# An antibody Fv against a Streptomyces phage integrase SAM-like domain protein

The target was an N-terminal phage integrase SAM-like domain-containing protein from Streptomyces: MRAGVDDGTYVNPKAGAIRVSELVTLWLDGQTFDNRRTYQRHEQRIRLHVVPTPLGKMRVKDVSASALRDWLRGQRELLEDSTLRLVFNNLQSAFDLAVDDELIRKNPCHLRAV

The starting Fv, numbered sequentially along each chain: VH: EVKLQESGGGLVQPGGSMKLSCVASGFTSPNDALSWVRQSPEKGLEWVAEIWTSKNNAATHYAESVKGKFIISRDDSKSRLYLQMNSLRAEDTGIYYCVLFRLRAPGFRYWGQGTSVTVSS VL: DIQLTQSPAFMAASPGEKVTITCSVSSSIDDEFFHWYQQKSETSPKPWIYGNTDLASGVPVRFSGSGSGTSYSLTISSMEAEDAATYYCQQDDDDEDTFGGGTKLEIK

A model of the two together, with the target as the first chain:
Amino acid sequence: MRAGVDDGTYVNPKAGAIRVSELVTLWLDGQTFDNRRTYQRHEQRIRLHVVPTPLGKMRVKDVSASALRDWLRGQRELLEDSTLRLVFNNLQSAFDLAVDDELIRKNPCHLRAV
Amino acid sequence: EVKLQESGGGLVQPGGSMKLSCVASGFTSPNDALSWVRQSPEKGLEWVAEIWTSKNNAATHYAESVKGKFIISRDDSKSRLYLQMNSLRAEDTGIYYCVLFRLRAPGFRYWGQGTSVTVSS
Amino acid sequence: DIQLTQSPAFMAASPGEKVTITCSVSSSIDDEFFHWYQQKSETSPKPWIYGNTDLASGVPVRFSGSGSGTSYSLTISSMEAEDAATYYCQQDDDDEDTFGGGTKLEIK
């Protein structure tokens, strides 16, 4: 709760201030999985291919289509296409969570030709 | 720091039943899973069963050797883990450890002190 | 089931000696899901090396882990008396944990 009556009627929202790495971790913590191996593979993929990257260090609100395309290009050099699709789907689901939580207005993964 | 304390072990005849209990204290999280691991001179360390968090419907998994015989359960309001062991055989003899692991950090485990179970006529 | 086979089952080493304990895994696993435990008499196993190479808190730097796929090793660069214990390898890359049979290490 903010008691900022003297600072005017506007409270500066901090929506989207969290990093992409924090978002994907929150997303993972909210998922249910049928077995341990499935959980561990999702956790590993996020930890290795999102968290340490320039994308992972960006604020969620600052992520653009071009940032996602740059990430995809970089990861294609490291991953089989099927694995990259799985990581992208996880990232997309994490950004859907960000939209649902009103951290951002629209999911950047749904922007043109990402 | 998480601390785990097992109880309920003892001597039981073949075919008998026994219920083990484990109390967890300290920091727990929604991503903590709980398990039972047993140790015997003949088989060494052997994973027995695990139960996931309540948000995962407390999903359970069992080693093939105990399926249909053992039932793992948890009571989060009491910070307790249970193992109901039925149709016990000599091969179930060992020290039973309560183990907590963090799903986000595989390999990171907290172990209790163990409770001894002896199945003998 | 993924089976782990430790070698040797028993060994003794003099103070200062290099010690290597091995663990063979029946099918290839991701090494970050491979771990070592130390157990002393009358105590529970303690995490010792996790993710193949990461020392648990308080583990002396003379310990190291190495390997990949189906072959893993724990190495003590210079044996000390307090290193006498039983060491177990473990994997959690499958839906079930499995452990090696243990290596009992004694001081000469």

All structures and binding changes described here were computed, and none was observed experimentally.

## Salt bridges and the light-chain loops

The first trial combined heavy-chain E50L/R104D with light-chain F33Y/D93E, and the predicted outcome was a large loss of binding. Heavy-chain E50 and R104 had formed salt bridges with target R36 and D29, while light-chain F33 lay against target Q40 and Q44 and D93 paired with target R41. The variant could not be placed reliably, but losing the heavy-chain charge pairs was a plausible cause.

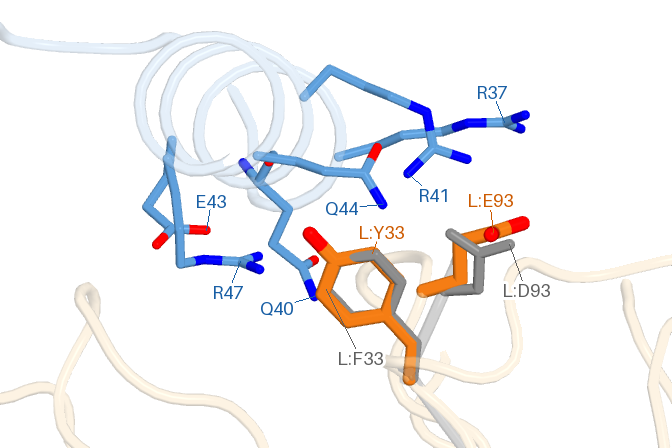
Light-chain F33Y/D93E laid onto the earlier pose near target Q40, R41 and Q44, with old side chains gray, new ones orange and target residues blue. Here and below, any dashes link polar atoms that lie close in one sampled model; some don't hold up in repeat predictions, and the text doesn't count them.

For heavy-chain R104L with light-chain F33E/D95E/D97E, the prediction was much weaker binding, again without a dependable pose. Leucine could not replace the arginine's bridge to target D29. Both lengthened acids kept their charge, although D95 had fitted against target N35 and the R37 backbone, and D97 had paired with target R36.

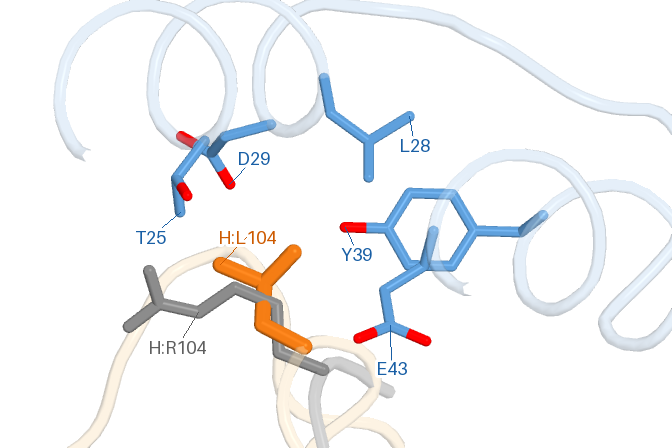
Heavy-chain R104L with target D29, Y39 and E43.

Heavy-chain R104G with light-chain F33L was also predicted to bind far more weakly, with no convincing pose. Glycine removed the charge facing target D29, and leucine replaced the ring against target Q40 and Q44. Both positions had changed in every trial so far, so their effects could not be separated. The starting design remained the baseline.

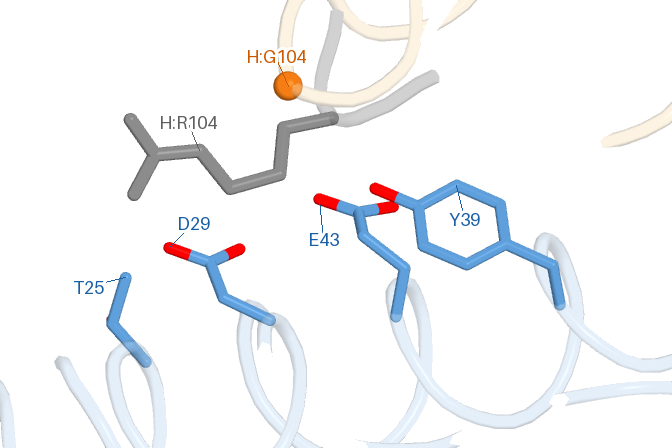
Heavy-chain R104G with target D29, Y39 and E43.

## CDR-H2 and CDR-L1

Heavy-chain W52F/N57S was predicted to bind more tightly and became the baseline. Phenylalanine kept the tryptophan's contacts with target F33, N35, R36 and Y39, while serine only grazed target T32 and F33. Nearby, heavy-chain S54 gained contact with target T32 and a hydrogen bond to the F33 backbone, and heavy-chain K55 reached target G30. The smaller side chains may have let CDR-H2 settle closer.

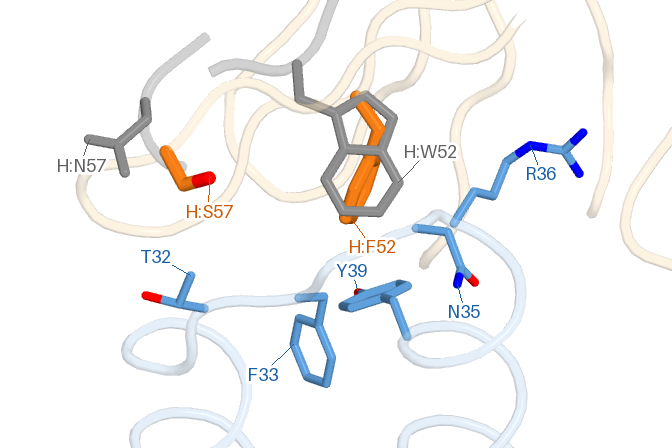
Heavy-chain W52F/N57S with target T32, F33, N35, R36 and Y39.

With heavy-chain N31S and light-chain E32R, the Fv was expected to fall behind the baseline. Serine still touched target Y39. Arginine stayed against target Q44 but lost the glutamate's hydrogen bond there and its salt bridge to target R47. A positive charge so near R47 was probably unfavorable.

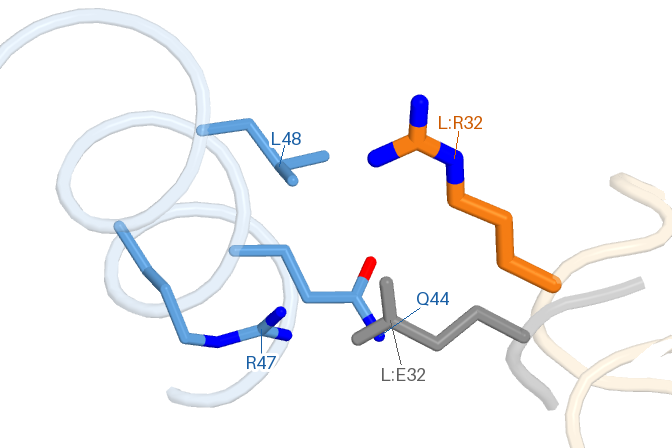
Light-chain E32R with target Q44, R47 and L48.

## CDR-H3 and the surrounding loops

Heavy-chain L103W/R104F/R109M with light-chain D97N gave a predicted loss of binding. Tryptophan extended the leucine's contacts to target E43 and Q44, and methionine removed a positive charge near target R36. However, phenylalanine gave up the arginine's bonds to target D29 and Y39, and asparagine lost the salt bridges to target R36 and R37. Those losses seemed to outweigh the gains.

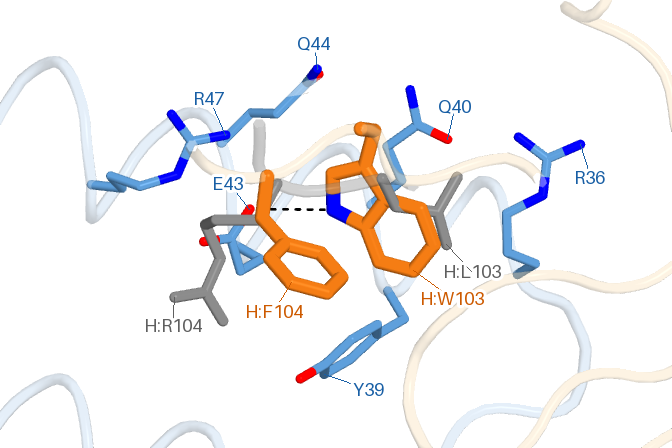
Heavy-chain L103W/R104F with target Y39, E43, Q44 and R47, the old binder laid onto the new pose.

For heavy-chain S57M with light-chain D30Y, the computed verdict was much worse. Methionine rested on target T32, but heavy-chain S54 and K55 lost contacts with target Q31 and T32, as though the bulk had displaced the loop. Tyrosine also forfeited the aspartate's hydrogen bond to target Q44.

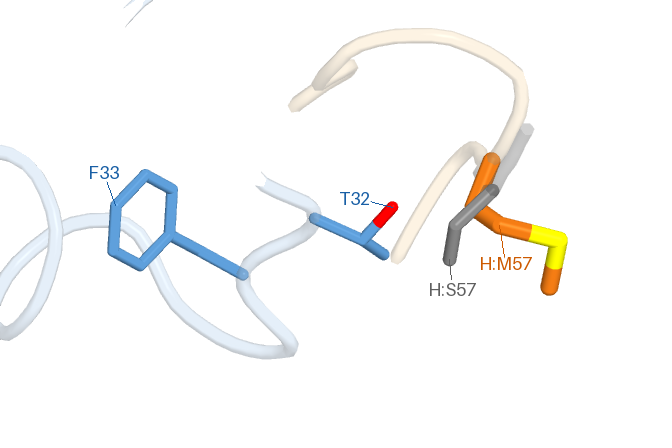
Heavy-chain S57M with target T32 and F33.

Heavy-chain F101T/R102I/A105G with light-chain D97E made a stronger predicted binder, and all these substitutions entered the baseline. Threonine gave up the ring's contact with target R36, position 102 stayed clear of the target, and the glycine backbone gained a hydrogen bond to target E43. Light-chain E97 kept the bridge to target R36, while light-chain D92 took over the one to R37. Removing an arginine may also have suited this basic surface, though no substitution could be credited individually.

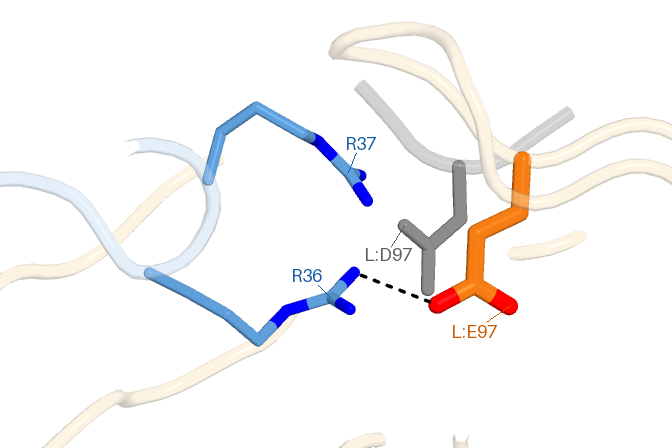
Light-chain D97E with target R36 and R37.

Heavy-chain T101V/R104Y/G105E with light-chain E32D probably bound more loosely than the baseline in the model. Valine touched target R36, but tyrosine lost the arginine's bonds to target D29 and Y39, and position 105 lost its hydrogen bond to target E43. The shorter light-chain acid hydrogen-bonded to target Q44 but no longer paired with R47.

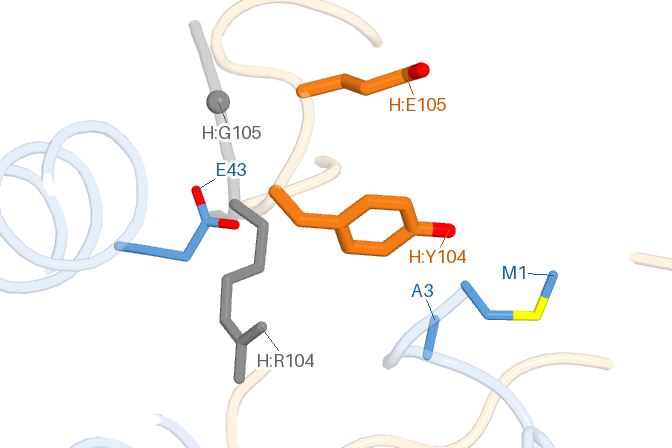
Heavy-chain R104Y/G105E with target M1, A3 and E43, the old binder laid onto the new pose.

With heavy-chain S57N and light-chain D93R, the design was expected to underperform the baseline. The restored asparagine only brushed target T32, and heavy-chain S54 lost its hydrogen bond to target F33. Light-chain D93 had held target R41 through a salt bridge and a backbone hydrogen bond. Arginine kept neither, and probably faced repulsion from target R37 and R41.

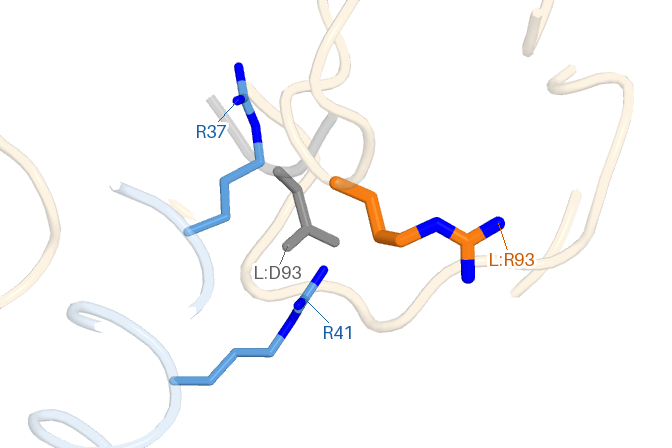
Light-chain D93R with target R37 and R41.

## Packing around the target's loop and helix

Heavy-chain L103I with light-chain F33T produced no real change in predicted binding, so the baseline stayed. Isoleucine covered target R36, Y39 and Q40 as leucine had, adding a backbone hydrogen bond to Q40. Threonine lost the ring's contact with target Q44, which suggested that this ring was dispensable.

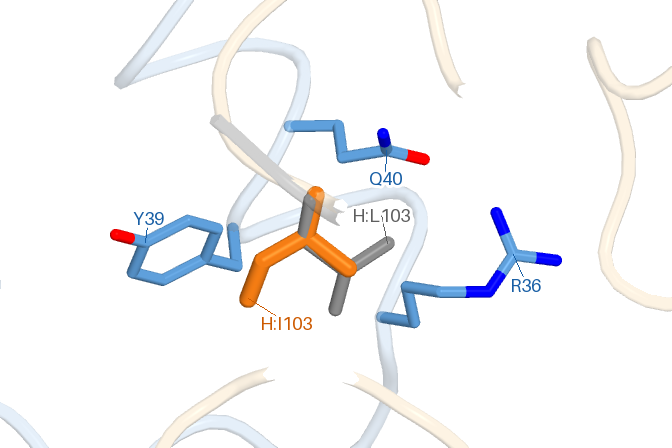
Heavy-chain L103I with target R36, Y39 and Q40.

For heavy-chain F52V/K55E, the prediction was little difference. Of the ring's partners, valine retained only target R36, and glutamate lost the backbone hydrogen bond to target T32 and scarcely reached G30. New salt bridges from light-chain D95 and E97 to target R37 may have compensated.

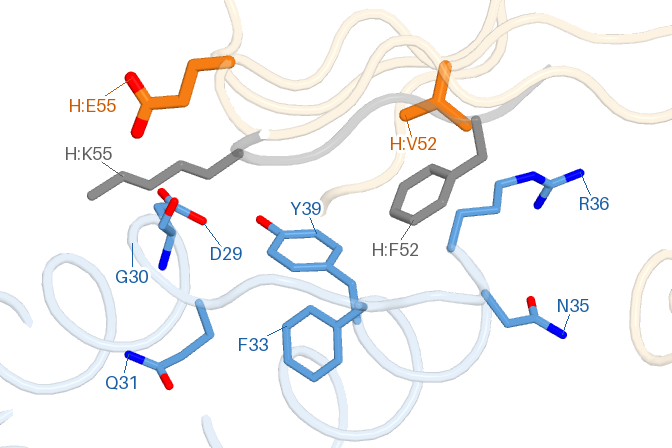
Heavy-chain F52V/K55E with target G30, F33, N35, R36 and Y39.

Heavy-chain S54N with light-chain E32F was modelled as about as effective as the baseline. Asparagine preserved the hydrogen bond to the target F33 backbone and added packing on T32 and F33. The new phenylalanine stayed against target Q44 without the salt bridge to R47, so that bridge was apparently not essential.

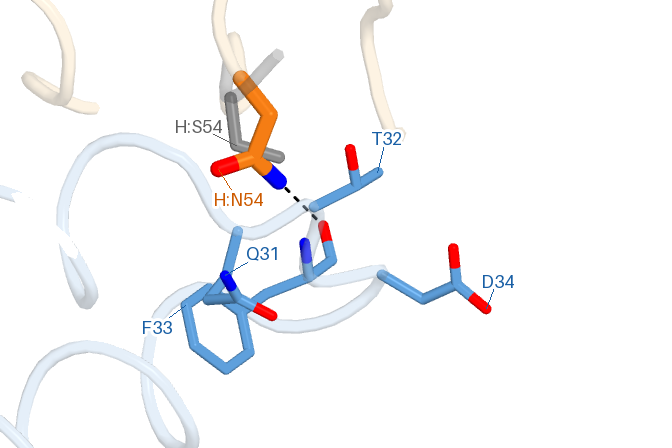
Heavy-chain S54N with target T32 and F33.

Heavy-chain A33Q with light-chain F33Q was likewise hard to distinguish from the baseline in the predictions. The heavy-chain glutamine lay against target R36, which alanine had only skimmed. The light-chain glutamine traded target Q44 for contact with R37 and a hydrogen bond to Q40, while the bridge to R37 passed from light-chain D92 to D93.

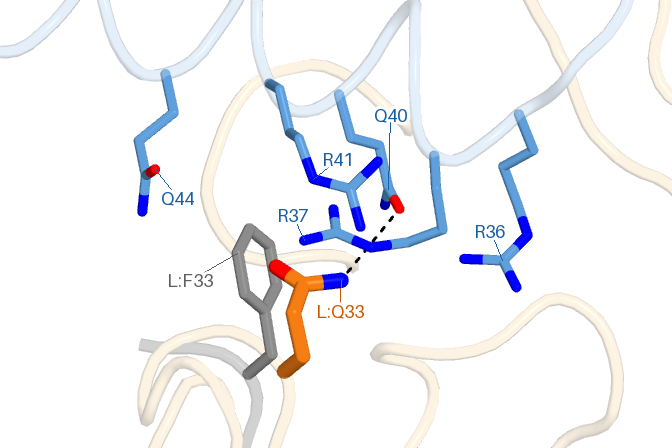
Light-chain F33Q with target R37, Q40 and Q44.

With heavy-chain F52K and light-chain D94W, the Fv was expected to bind far worse, and no reliable pose emerged. Lysine replaced a ring beside target R36 with a like charge. Tryptophan replaced an acid whose backbone had hydrogen-bonded to target R37. Either could have disrupted the fit around these arginines.

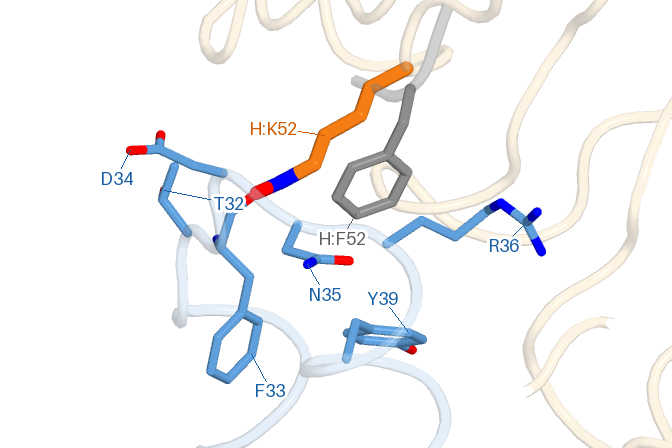
Heavy-chain F52K with target F33, N35, R36 and Y39.

Heavy-chain N31L/F52Y/L103I/G105K left predicted binding essentially unchanged. Leucine kept target Y39 and added D29, tyrosine kept the ring's contacts except Y39, and isoleucine again matched the leucine it replaced. Lysine lost the glycine's hydrogen bond to target E43, perhaps offset by new light-chain salt bridges to target R37.

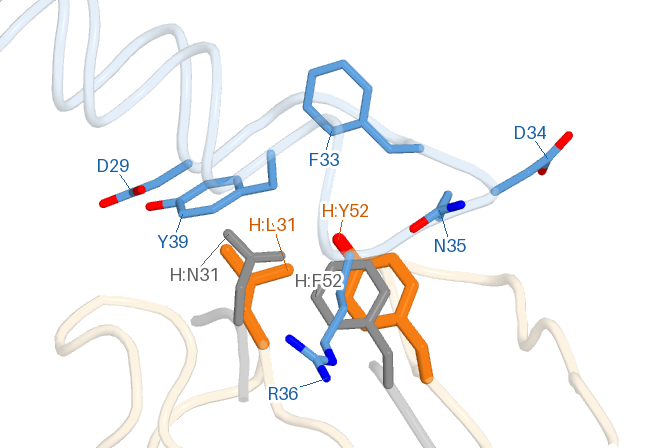
Heavy-chain N31L/F52Y with target D29, F33, N35, R36 and Y39.

For heavy-chain S54H/T101D/R104H with light-chain F33E, the computed result was much worse. Heavy-chain H54 exchanged the serine's hydrogen bond to target F33 for bonds to the L28 and Q31 backbone, and the new acids paired with target R36 and R41. Yet heavy-chain H104 lost the arginine's bonds to target D29 and Y39, a loss that these gains apparently could not repay.

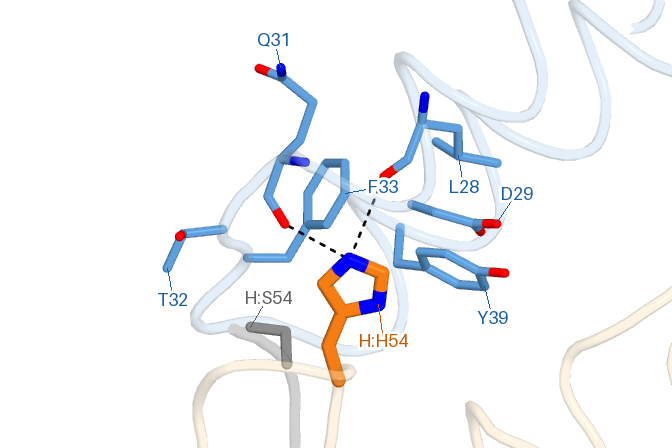
Heavy-chain S54H with target L28, D29, Q31, F33 and Y39.

## The whole interface

The best design carried heavy-chain W52F/N57S/F101T/R102I/A105G and light-chain D97E. It was predicted to bind far better than the start, with moderate confidence in its modelled interface.

Its sequence was: VH: EVKLQESGGGLVQPGGSMKLSCVASGFTSPNDALSWVRQSPEKGLEWVAEIFTSKNSAATHYAESVKGKFIISRDDSKSRLYLQMNSLRAEDTGIYYCVLTILRGPGFRYWGQGTSVTVSS VL: DIQLTQSPAFMAASPGEKVTITCSVSSSIDDEFFHWYQQKSETSPKPWIYGNTDLASGVPVRFSGSGSGTSYSLTISSMEAEDAATYYCQQDDDDEETFGGGTKLEIK

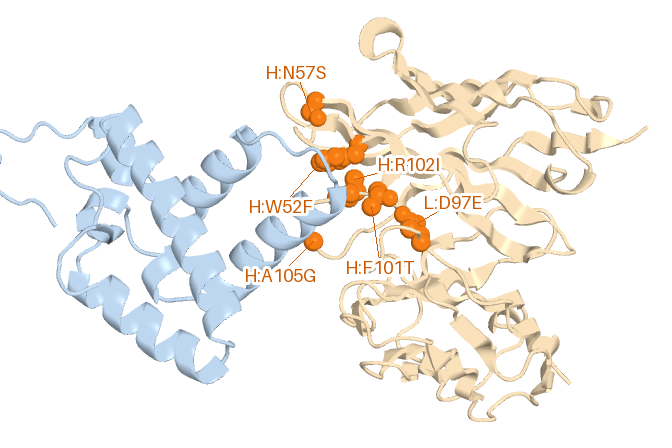
The final complex, with the target pale blue, the binder pale orange and side chains that differ from the start as orange spheres.

The predictions favored acids facing the target's arginines: heavy-chain E50 and light-chain E97 at R36, light-chain D92 at R36 and R37, and light-chain D93 at R41. In the opposite direction, they favored heavy-chain R104 against target D29 and Y39. Every variant replacing that arginine fared worse, although it was never changed alone.

Between these charges, the models favored uncharged packing on target R36 and Y39, with phenylalanine at heavy-chain 52 (valine and tyrosine were tolerated) and leucine or isoleucine at heavy-chain 103. Beside the target's T32–F33 loop, they favored serine at heavy-chain 57 and a small hydrogen-bonding residue at heavy-chain 54. Light-chain 33 accepted threonine or glutamine.

The changes to avoid, all inferred from combined substitutions, were losing heavy-chain R104, enlarging heavy-chain 57, and placing positive charge at heavy-chain 52 or light-chain 32 or 93, close to the target's arginines.